A helical valine sits at the center of this site on a bacterial molybdenum-binding transcriptional regulator, and the nanobody was modeled with all three CDRs reaching it. Every structure and binding effect here is a computed estimate, untested by experiment.

Target: MSKASSKTAQLKPRFRITLHGEIALGPGKVDLLEAIGRTGSISAAAREIGLSYRRAWGMVDTMNQCFKSPLVARSKGGAGGGGAELTVLGQGVIDRYRTMETKALKTVQAEWKSLSKHLNTK

Starting nanobody: QVQLQESGGGLVQAGDSLRLSCAASGRTDSILFMGWFRQAPGKEREFVAGIFSFGGITHYADFVKGRFTISRDNVKNTVYLQMNSLKPEDTAVYYCAAAGPDSLSIYTGRNGYWGQGTQVTVSS

That valine is V88 (numbering is sequential along each chain, not by an antibody scheme). The binder's L32, F52 and I106 rested against it, CDR2 followed the target helix toward D95 and R96, and CDR3 made backbone hydrogen bonds with target L86, V88 and L89. Each mutant was built on the working design, the best so far, and compared with it.

The binder with I57S, in CDR2, was predicted to bind more avidly than the start. Isoleucine had only leaned against target D95, while serine kept that contact and added a hydrogen bond, probably a better match for a carboxylate. Binder F33 also picked up target V88. This became the working design.

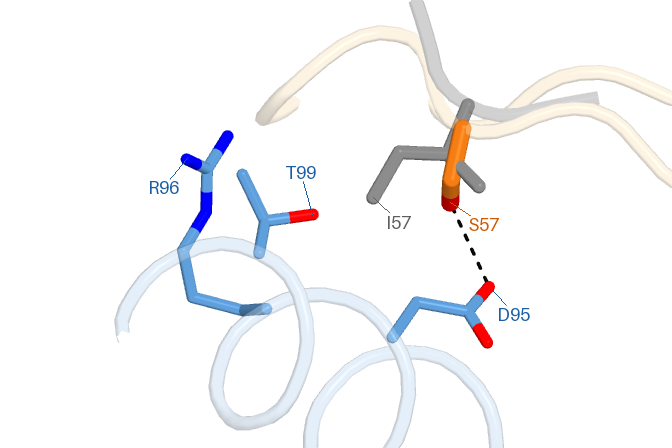
I57S beside target D95, R96 and T99, with the old side chain gray, the new one orange and target residues blue. Here and below, any dashes link polar atoms that lie close in one sampled model; the discussion ignores those that don't recur across predictions.

Here's the deal with S103I, in CDR3: predicted binding was worse. Both serine and isoleucine touched target V88 and bonded to it through the backbone, so the contacts don't explain the drop.

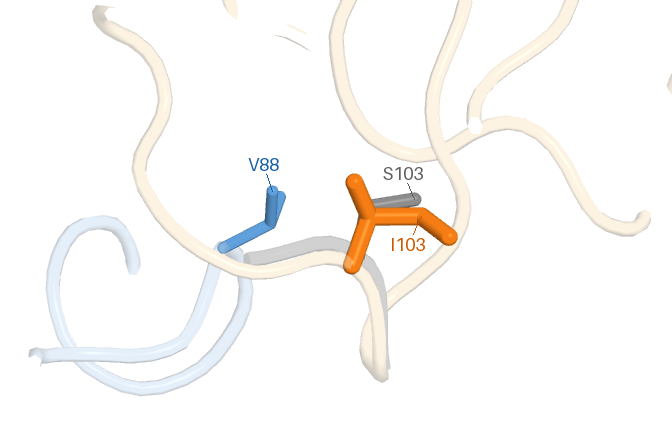
S103I next to target V88.

Following R110E, the binder was expected to hold less tightly. This CDR3 arginine had formed a salt bridge with target E85, whereas glutamate found no lasting partner, plausibly because like charges repel. Binder A99 also replaced F33 against target V88.

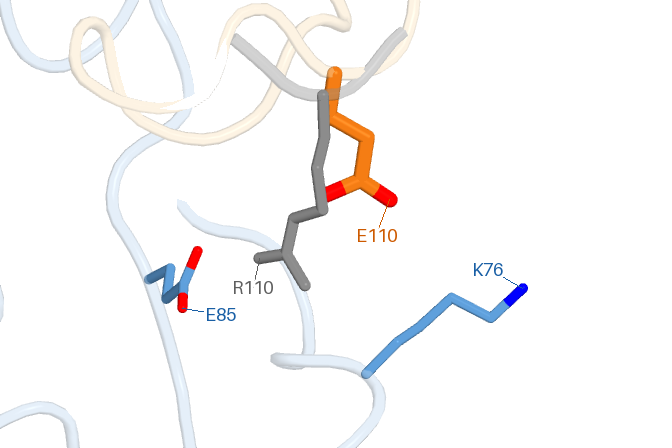
R110E with target K76 and E85.

The A99L mutant was predicted to bind about as avidly as the working design. Leucine reached from CDR3 onto target V88, which alanine had only grazed. However, binder F33 left V88, and P101 lost its packing and backbone bond with target L89, perhaps canceling the gain. The substitution was not kept.

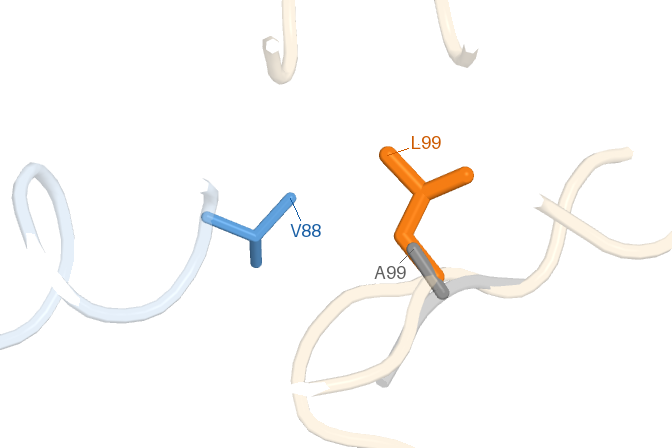
A99L next to target V88.

For F52R with D102Y, the forecast was far worse binding. Binder F52 had covered target V88, Q91 and G92, and D102 had hydrogen-bonded to target S69. The mutant had no reliable pose. A charge on that largely nonpolar patch could be costly, but either substitution might be responsible.

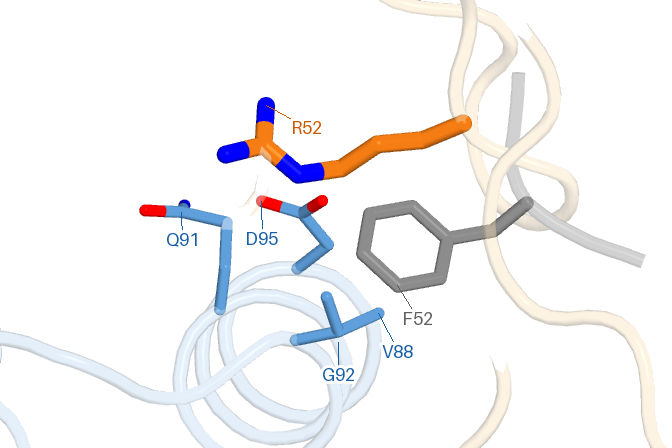
F52R among target V88, Q91, G92 and D95.

Following G55K, in CDR2, modeled binding weakened. Glycine had just brushed target R96, and lysine made no persistent contact. A positive charge near that arginine may be unwelcome, or the loop may need glycine's flexibility.

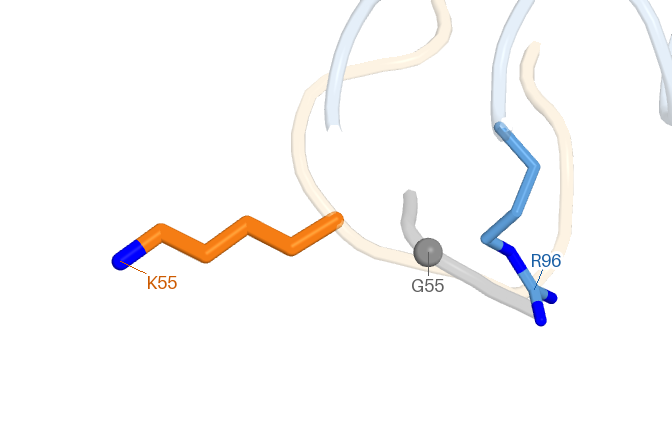
G55K near target R96.

The binder with F52W and D102L was expected to bind less avidly. Tryptophan kept the phenylalanine's contacts and extended to target D95, while leucine traded the hydrogen bond to target S69 for packing on P70. Binder A99 and L104 gained contacts, but F33, S57 and H59 lost packing on the helix. The larger ring may have crowded its neighbors, though it was not tested alone.

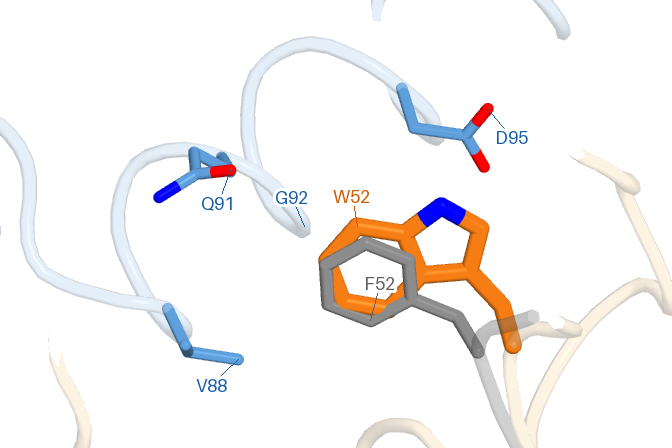
F52W against target V88, Q91, G92 and D95.

As for S57Y with S105Y, predicted binding was far worse. Y57 spread over target D95, R96 and T99 but lacked serine's hydrogen bond. In CDR3, Y105 kept the backbone bond to target L86, packed against E85 and L86, and hydrogen-bonded to the backbone of G37. Despite the added contacts, one or both positions may suit a small residue better.

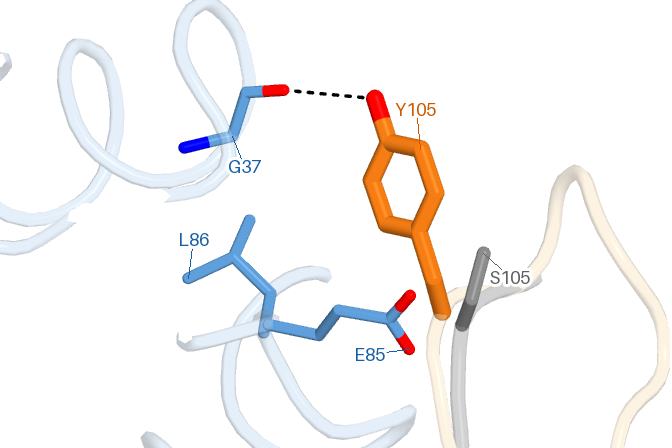
S105Y with target G37, E85 and L86.

Following A99L and G100P together, the binder was predicted to hold more tightly. L99 again packed against target V88, which position 100 still only skimmed. Binder F33 again left V88 and P101 lost its packing on target L89, but this time P101 kept its backbone bond to L89 and added one to V88. Since A99L alone had been neutral, proline probably helped, perhaps by stiffening CDR3 in a useful shape. This became the working design.

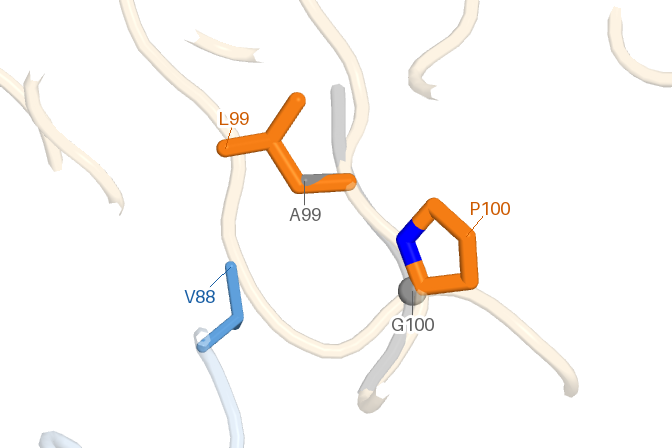
A99L and G100P beside target V88.

The mutant with F52R and P101Y was expected to bind far less avidly. No dependable pose emerged to compare with F52's packing or P101's backbone bonds to target V88 and L89. Arginine at 52 had now accompanied this result twice, though replacing a loop-shaping proline could also explain it.

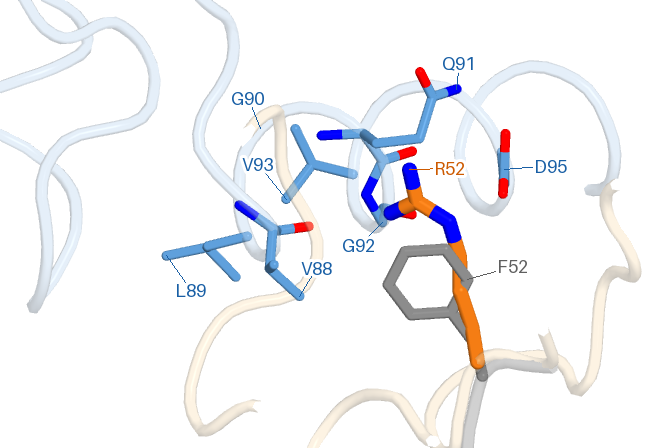
F52R, laid onto the earlier design's pose, with target V88 through V93 and D95.

Here's the deal with F54E plus S103I: computed binding improved. In CDR2, phenylalanine had lain against target G92 and R96, and glutamate instead formed a salt bridge with R96. I103 retained serine's contacts with target V88, while binder L104 gained packing on target A73, S75 and E85. S103I had hurt on an earlier background, so the charge pair was the likelier source, though unproven. Both substitutions entered the working design.

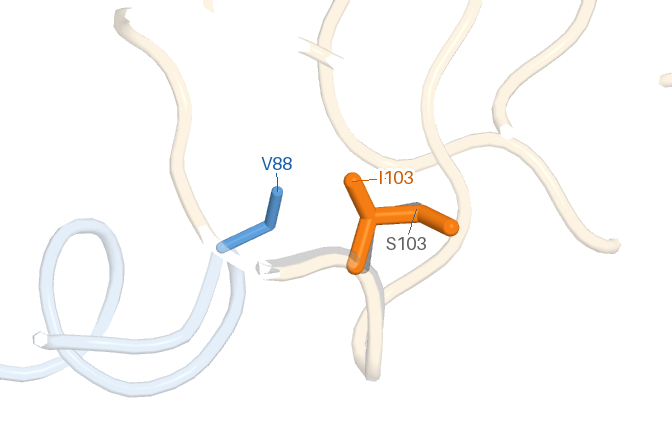
S103I beside target V88.

Following L99Y and P101K, predicted binding fell sharply. The originals had supplied packing on target V88 and backbone bonds to V88 and L89. The mutant could not be placed with confidence, so bulk, charge and lost rigidity all remained possible causes.

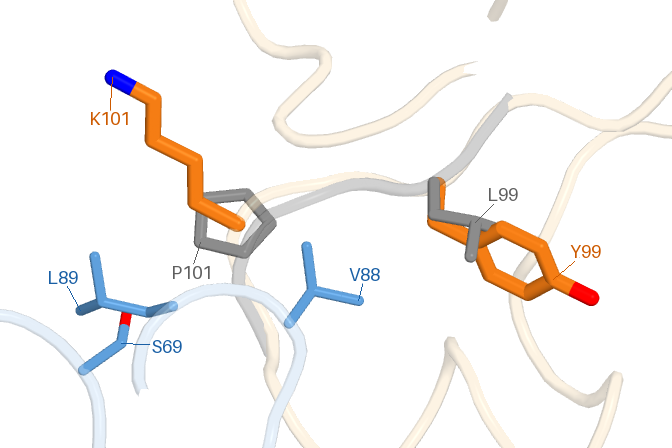
L99Y and P101K, laid onto the earlier design's pose, near target S69, V88 and L89.

The binder with P100V and Y107W was expected to bind far less avidly, and its pose was uncertain too. These CDR3 positions had made only glancing contact with target V88 and Q91, respectively, so a change in loop shape seemed likelier than lost packing.

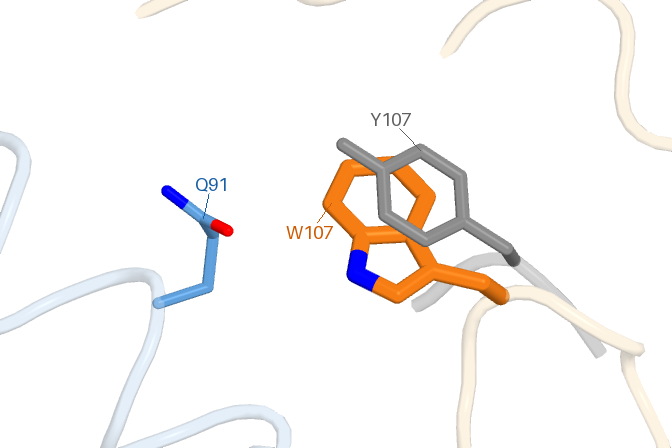
Y107W, laid onto the earlier design's pose, near target Q91.

For F52S with P100M, the prediction was much weaker binding, with no trustworthy pose. Serine is too small to cover target V88, Q91 and G92 as the ring had, and methionine lacks proline's backbone restraint. Either could have mattered.

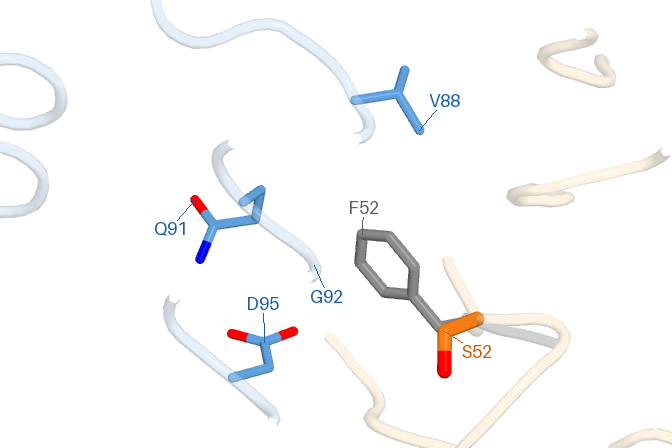
F52S, laid onto the earlier design's pose, with target V88, Q91, G92 and D95.

Following the reversions S57I and P100G, the binder was predicted to hold less tightly. Isoleucine touched target D95 without a hydrogen bond, and glycine, like proline, hardly met target V88. Binder D102 regained a bond to target S69, while L104 came off target E85. The result fit the earlier gains at both positions without separating them.

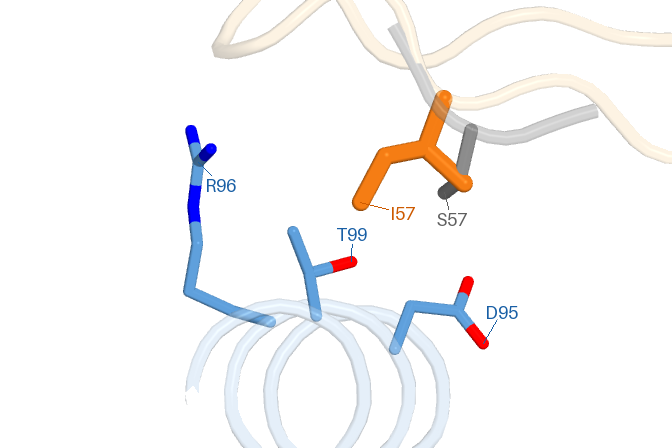
S57I beside target D95, R96 and T99.

The S105V mutant was expected to bind far less avidly. Serine by then only brushed target E85, L86 and V88, whereas valine packed on E85 and made a backbone bond to L86. But binder L104 lost target S75 and E85, and I106 lost target Q91, suggesting that the branched side chain displaced its neighbors.

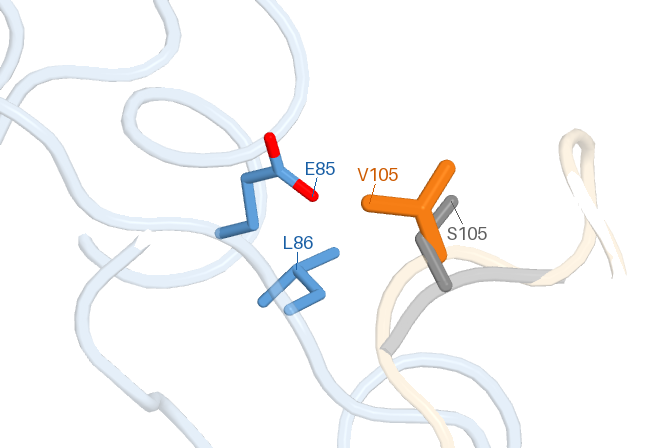
S105V with target E85 and L86.

As for E54F with S57I, modeled binding was worse. F54 exchanged the salt bridge with target R96 for packing on G92 and R96 and a hydrogen bond from its backbone to R96. I57 gave up the hydrogen bond to target D95. Binder F52 also slipped off target V88, and L104 off S75. This fit a preference for polar partners here, though the substitutions were not separated.

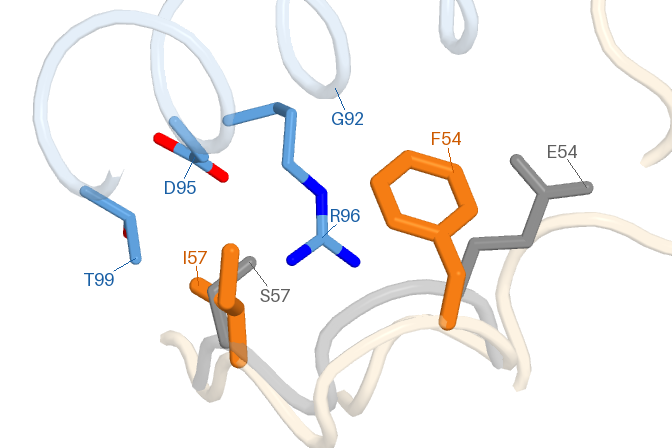
E54F and S57I with target G92, D95, R96 and T99.

The best design overall carried F54E, I57S, A99L, G100P and S103I. It was predicted to bind far better than the start, with a confidently modeled interface.

Final nanobody: QVQLQESGGGLVQAGDSLRLSCAASGRTDSILFMGWFRQAPGKEREFVAGIFSEGGSTHYADFVKGRFTISRDNVKNTVYLQMNSLKPEDTAVYYCAALPPDILSIYTGRNGYWGQGTQVTVSS

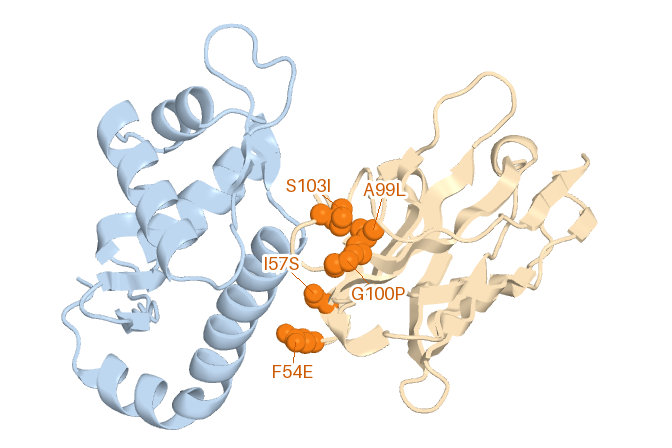
The final complex, with the target pale blue, the binder pale orange and side chains that differ from the start as orange spheres.

For this target, the predictions favor a nonpolar cover over V88 and the adjoining helix, supplied by binder L32, F52, L99 and I106, with L104 on the neighboring target surface. Phenylalanine looks the safest choice at binder 52, although every replacement came with a second substitution. The target's charged residues favor complementary partners: binder S57 and H59 hydrogen-bonding to D95, and probably E54 pairing with R96. In CDR3, the models favor prolines at 100 and 101, backbone bonds to target V88 and L89, and a small serine at 105. I103 was carried along with no demonstrated benefit of its own.

The predictions argue against lysine at binder 55, glutamate at 110, and branched or bulky residues at 105. They also favor checking the neighbors of any larger side chain, since its new contacts often came with losses elsewhere.